# Mutating a minibinder against a helix-turn-helix regulator

The target was a helix-turn-helix transcriptional regulator from Bacillota.

Target sequence: MFSFRLKQLREKAGWTQEELAAKLNLTQSTIAYYENDRKKPTLENAKIIARLFNISLDFLIGFTDNINDVALKEEYNNYSISCDILEDIRKLSPQGKKDLENFIELLKLRDKQLEIKDN

Starting binder sequence: SAAMEVRRLVKKLIRLVKKAQKRAPNDKEVASIRVKNLDQAIFWFGKFLADPSTAPEVLKQLKIIEKNMFKELKAKGVLTDADAN

Co-folded model of the target and the binder:
Amino acid sequence: MFSFRLKQLREKAGWTQEELAAKLNLTQSTIAYYENDRKKPTLENAKIIARLFNISLDFLIGFTDNINDVALKEEYNNYSISCDILEDIRKLSPQGKKDLENFIELLKLRDKQLEIKDN
Amino acid sequence: SAAMEVRRLVKKLIRLVKKAQKRAPNDKEVASIRVKNLDQAIFWFGKFLADPSTAPEVLKQLKIIEKNMFKELKAKGVLTDADAN
């Protein structure tokens, strides 16, 4: 599944095997081996490939069939939003951080109770 | 101060909900009691966080929420007077 998905992703991006190899700091022959199912990537290389194409590792390696253009777009925007939120949290006063923690805990408990009530 | 009391009471509500969840983890009626009271607590604590000058009004409402939730959970046998702290 990895080999097929890697080929699809590269072709959709409009890249040659050589161009993909350059972007990953790998050789063209390594990409050819990956796409022909003659070699498996290391976990580290699989992570780098997933990051390059902005997809989940689970999708890349075949744990899910779910190509989700909305999820890819949301992941891009969500990571940027998450960085902004983390920086905003760091700027809170010590009391502001404690208040935020308690508010989040209320929301988490609420979600848990809804699951029990509705199921 | 009213603000300190608001924060203390929110922590108490969290603790009581966690305790009730541990003692009756799958009880739908107990979960329903907790949902109603948590919705109200989220609203009032959120109001306090947005405008801390509302602390006296928020404190009054949180006291009502805590008292009602404790009474209902005690009636279900999930909490006891020892849990009142």

All structures and changes in binding were predicted, not measured.

1. The predicted outcome of V10L/D39S was a loss of binding relative to the starting design, which remained the reference. On the binder's first helix, leucine 10 reached the target's N102 as well as L106, but binder residues I14 and F45 lost touch with N102. On the second helix, serine 39 gave up a salt bridge to the target's R110. Either change could have been responsible.

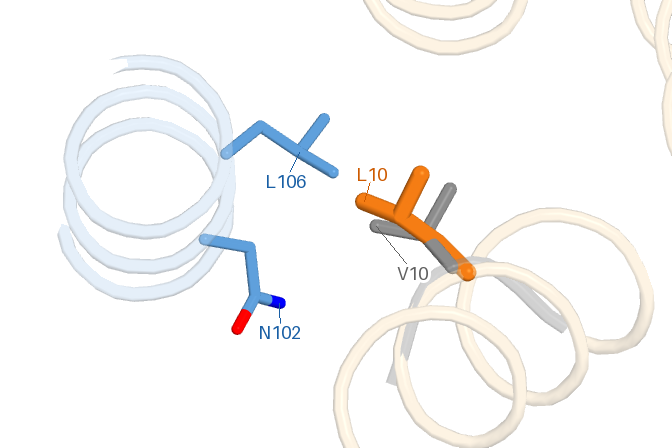
V10L beside the target's N102 and L106, with the old side chain in gray, the new one in orange and target residues in blue. In every panel, a dashed line is a polar contact in that particular model; the text counts only contacts that most of the models share.

2. L38E/D39S yielded a binder predicted to grip far less firmly than the reference, with no reliable bound arrangement. The binder's L38, on the second helix, had rested against the target's L109 and R110. Putting a charge into that greasy contact was probably costly, and the acid that paired with R110 was gone too.

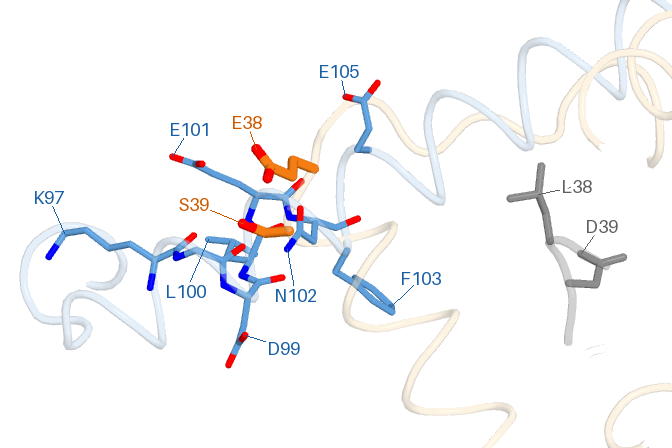
L38E/D39S laid onto the earlier design's pose, with target residues including D99, N102, F103 and E105.

3. Following V10F/P25F, the binder was predicted to bind much more weakly and could not be placed with confidence. Valine 10 had touched the target's L106, while proline 25, in a loop, only grazed the target's I116. A bulky ring may have crowded the interface, or losing proline may have loosened the loop.

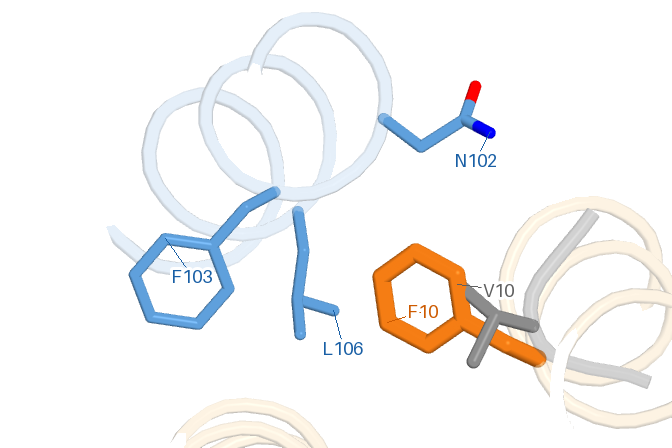
V10F with the target's N102, F103 and L106.

4. For R7A/L38F/I42K, the computed verdict was strongly unfavorable, and no dependable complex emerged. Arginine 7, on the first helix, had formed a salt bridge with the target's D99, and leucine 38 gave way to a larger ring. Isoleucine 42, on the second helix, had nestled among the target's F103, L106, L107 and R110, a mostly hydrophobic patch that would likely resist lysine.

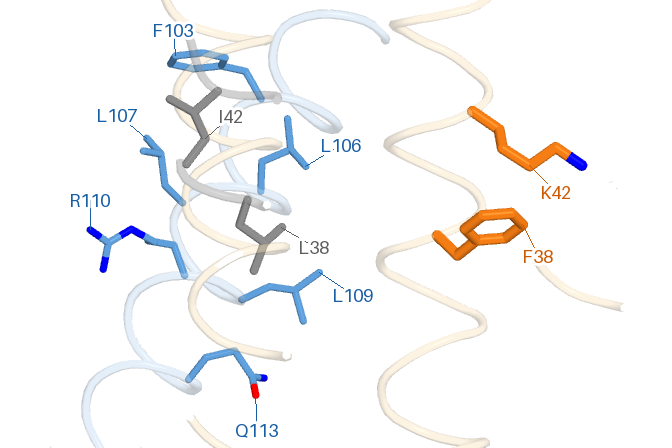
I42K and L38F laid onto the earlier design's pose, with the target's F103, L106, L107, L109, R110 and Q113.

5. The predicted outcome of N26R/A41I was a gain in binding, making this variant the reference. On the second helix, isoleucine 41 settled against the target's L106, which alanine had scarcely reached, although the binder's V10 and F45 lost their contacts there. Loop position 26 only brushed the target's I116 before and after, so better hydrophobic filling at 41 seemed the likelier explanation.

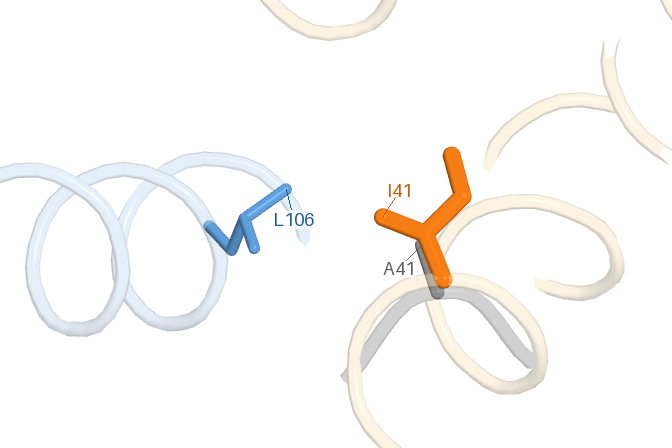
A41I with the target's L106.

6. V10S/V35Y yielded a binder expected to grip more firmly, and it became the reference. Serine 10 made a hydrogen bond to the target's N102. On the second helix, tyrosine 35 kept valine's contacts with the target's Q113 and L114 and added R110 and K117, whose long side chains can lie along an aromatic ring. Both mutations may have helped.

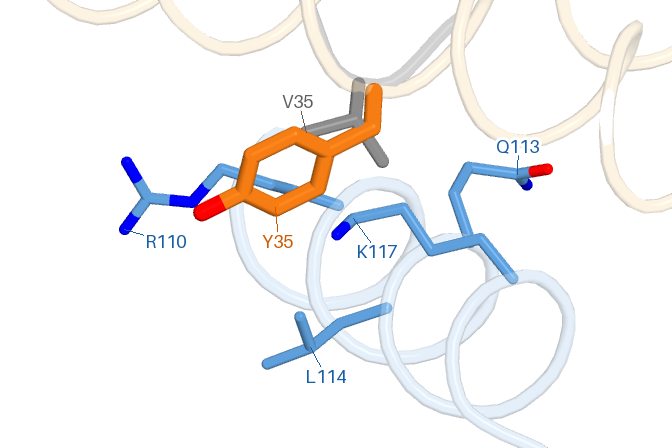
V35Y with the target's R110, Q113, L114 and K117.

7. Following R26E/A31D, modelled binding was far weaker, with no trustworthy placement on the target. Alanine 31, on the second helix, had sat against the target's I116 and K117, whereas loop residue 26 was peripheral. Despite the nearby lysine, aspartate may have been hard to accommodate in so close a contact, where it would have to shed water.

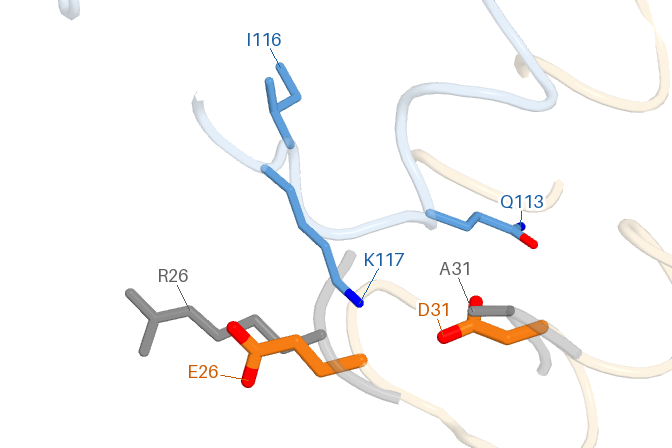
A31D and R26E with the target's Q113, I116 and K117.

8. For I14Q/A31F, the predicted verdict was strongly unfavorable. On the first helix, glutamine 14 gained a hydrogen bond to the target's N102 but lost isoleucine's contacts with E105 and L109. Phenylalanine 31 met the target's Q113 instead of I116 and K117, and the salt bridge from binder K18 to target E105 disappeared. The two mutations apparently disturbed the fit along both helices.

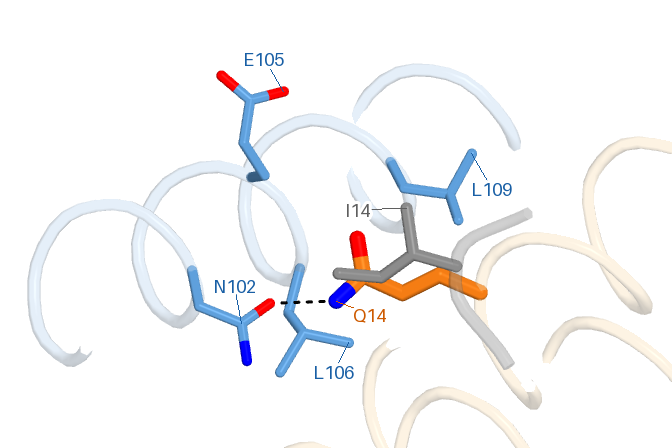
I14Q with the target's N102, E105, L106 and L109.

9. The computed outcome of R7Y/I14Q/D39P was a large loss of binding, leaving the complex's geometry uncertain. The variant removed the charged partners of the target's D99 and R110 and made the hydrophobic position 14 polar. Proline, which lacks a backbone hydrogen bond donor, may also have distorted the second helix.

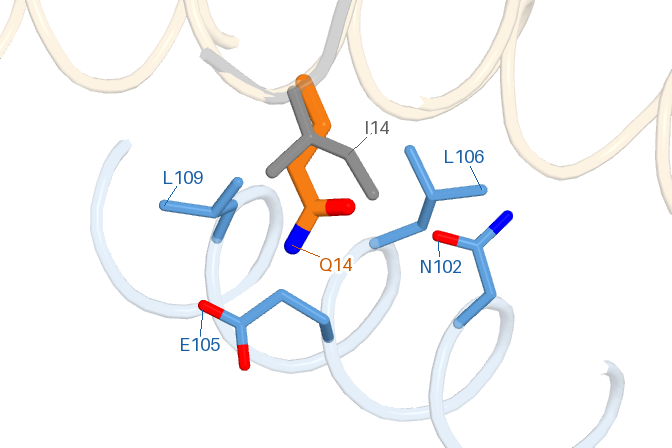
I14Q laid onto the earlier design's pose, with the target's N102, E105, L106 and L109.

10. A31T/D39N yielded a binder predicted to hold on far less firmly than the reference. Threonine 31 added a contact with the target's Q113, but the nearby binder residue K28 let go of the target's K117 and N119. Asparagine 39 offered the target's R110 a hydrogen bond in place of a salt bridge. Even modest changes in size or charge seemed costly here.

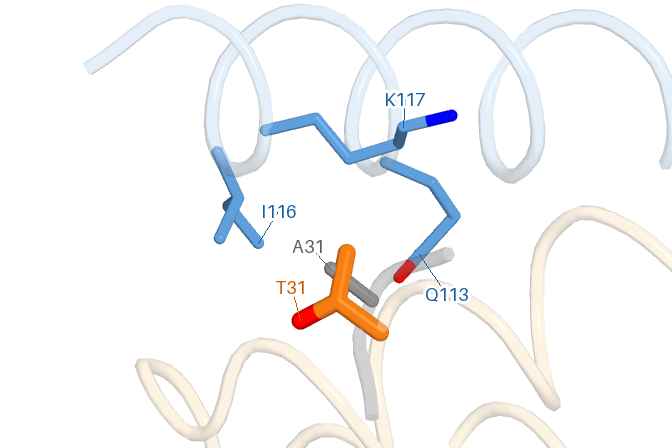
A31T with the target's Q113, I116 and K117.

11. Following R7M/L38Q, the binder was expected to bind much more weakly, and it found no convincing position. Methionine could not replace arginine's charge pairing with the target's D99, and glutamine put a polar amide where leucine had met the target's L109 and R110. The two likely costs could not be separated.

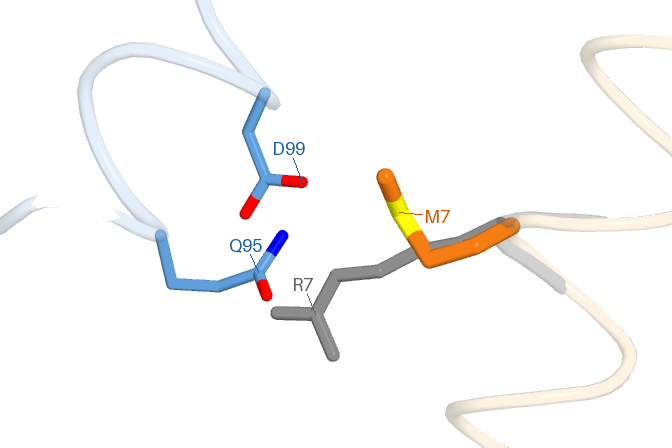
R7M laid onto the earlier design's pose, with the target's Q95 and D99.

12. For K11D/Q21Y/L38Q, the modelled verdict was strongly unfavorable, with no reliable complex to inspect. On the first helix, lysine 11 had only skimmed the target's N102, while glutamine 21 had touched the target's K112 and hydrogen-bonded to Q113. Replacing that glutamine may have compounded the loss of leucine 38.

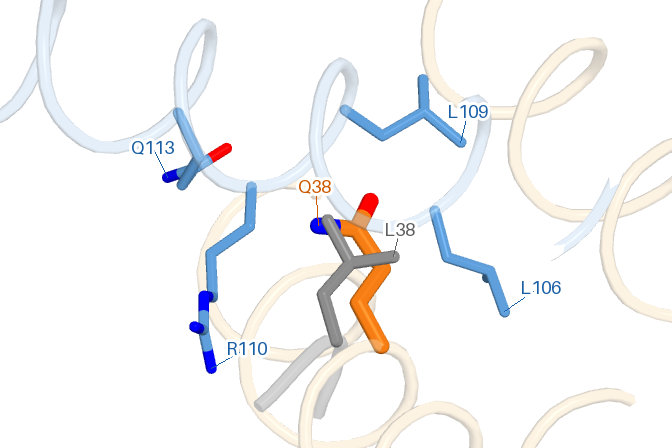
L38Q with the target's L106, L109, R110 and Q113.

13. The predicted outcome of Q21D/S32Q/L38V was a large loss of binding. Aspartate 21 traded the hydrogen bond with the target's Q113 for a salt bridge with K112, and glutamine 32, on the second helix, made no lasting contact. Valine 38 still met the target's L109 and R110 and added L106. Binder residues S10, K18 and K28 each lost an interaction, but this mixed picture did not readily explain so large a drop.

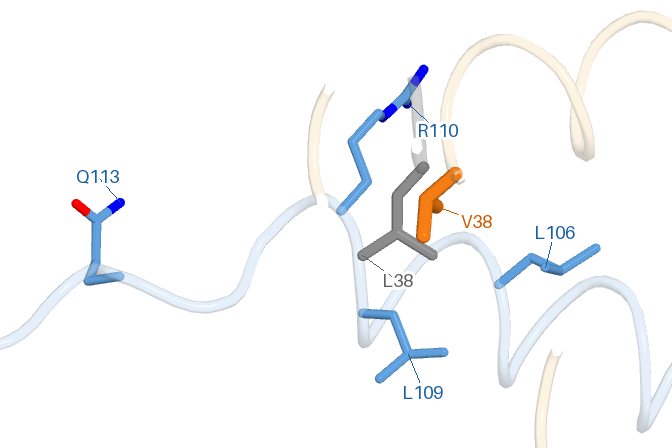
L38V with the target's L106, L109, R110 and Q113.

14. K11E/R34L/F43Y yielded a binder predicted to grip more firmly, and it became the reference. Glutamate 11 took over from the binder's S10 in hydrogen bonding to the target's N102. On the second helix, leucine 34 lay against the target's Q113 without arginine's hydrogen bond, and tyrosine 43 had no persistent target contact. Binder V17 also gained contact with target L109, and binder A31 with Q113, suggesting a snugger fit that could not be credited to any one mutation.

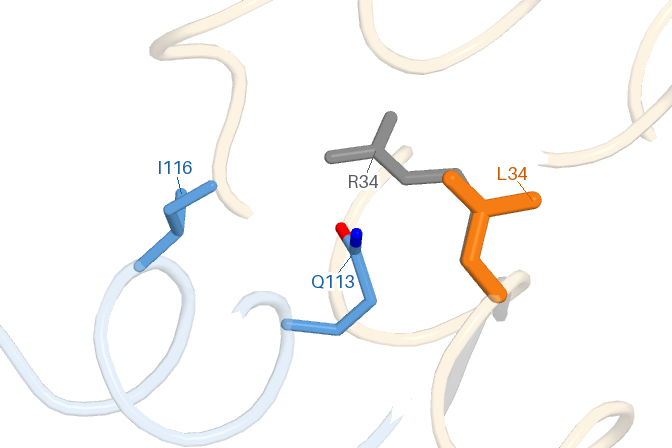
R34L with the target's Q113 and I116.

15. Following A31H/L34N/G46Y, computed binding was far weaker. Histidine 31 and asparagine 34 both hydrogen-bonded to the target's Q113, and tyrosine 46, farther along the second helix, reached the target's F103. However, binder positions 28 and 31 lost contact with target K117, as did binder V17 with target L109. The new bonds apparently did not make up for a poorer fit.

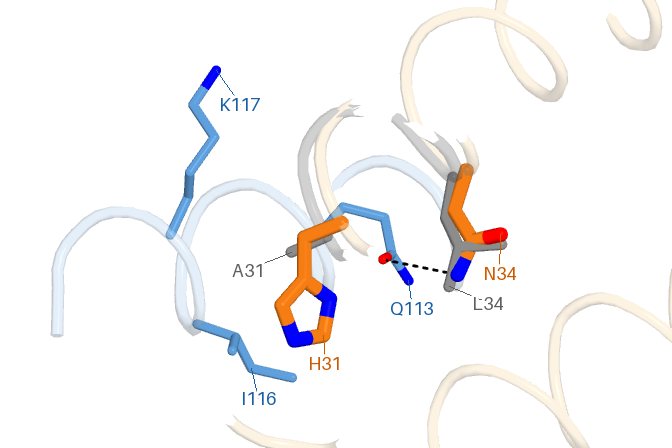
A31H and L34N with the target's Q113, I116 and K117.

16. For N37Y/W44Y, the predicted verdict was neutral, and the reference was kept. Neither of these second-helix positions engaged the target consistently before or after mutation, which probably explained the lack of effect.

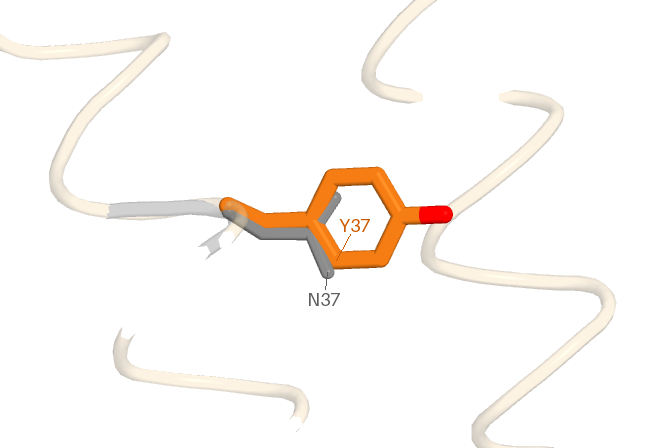
N37Y, with no target residue close enough to be drawn.

17. The modelled outcome of R26K/L38K/I41L was a large loss of binding, with no well-defined complex. The swaps at loop position 26 and at position 41, beside the target's L106, were chemically mild. Lysine 38 was the likelier culprit, since it put a positive charge where leucine had rested on the target's L109 and positively charged R110.

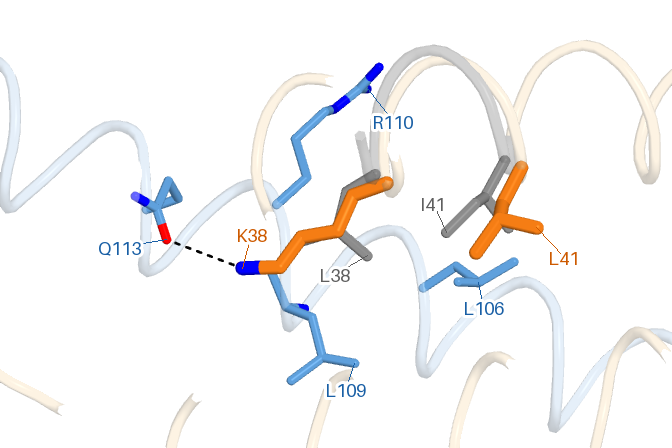
L38K and I41L with the target's L106, L109, R110 and Q113.

18. R26N/W44Y yielded a binder expected to grip about as firmly as the reference, which was retained. Position 26 still only grazed the target's I116, and position 44 stayed out of the interface. That the original asparagine returned with little effect supported the idea that A41I drove the gain in variant 5.

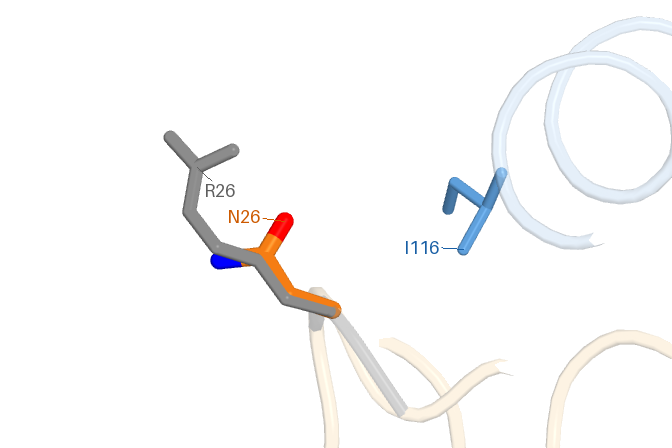
R26N with the target's I116.

The best design overall was variant 14, which carried V10S/K11E/N26R/R34L/V35Y/A41I/F43Y. It had a confidently modelled interface and was predicted to bind far better than the starting design.

Final binder sequence: SAAMEVRRLSEKLIRLVKKAQKRAPRDKEVASILYKNLDQIIYWFGKFLADPSTAPEVLKQLKIIEKNMFKELKAKGVLTDADAN

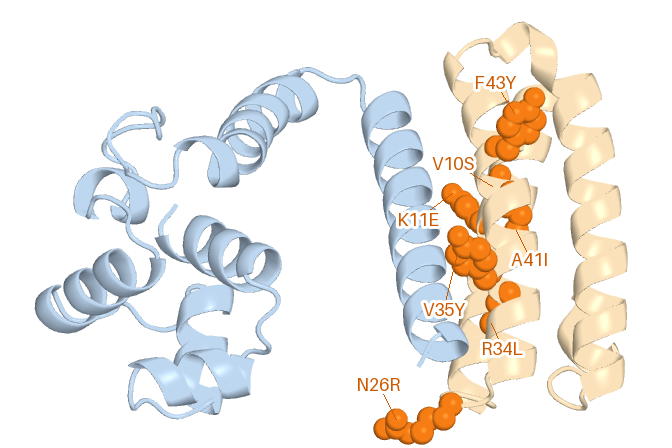
The final complex, with the target in pale blue, the binder in pale orange and side chains that differ from the start as orange spheres.

For this target, the predictions favored two binder helices presenting a hydrophobic face to the target's F103, L106, L107 and L109. The binder's I14, V17, L38, I41, I42, F45 and L49 formed that face. Farther along, the favored design had a small alanine at 31, a leucine at 34 and a broad tyrosine at 35, together covering the target's Q113, L114, I116 and K117.

Around this core, the predictions favored matched polar partners. Binder residues R7, K18 and D39 formed salt bridges with the target's D99, E105 and R110, respectively. Binder residues E11, Q21 and K28 hydrogen-bonded to the target's N102, Q113 and N119 backbone.

The predictions argued against replacing the binder's L38, enlarging A31, making I14 polar or removing the charge at R7 or D39. Every variant that did so fared worse, although each also carried other mutations. Residues larger than valine at binder position 10 likewise appeared only in poorer variants, while positions 37 and 44 tolerated tyrosine. Above all, the predictions favored adding contacts while keeping the central hydrophobic residues and the salt bridges in place.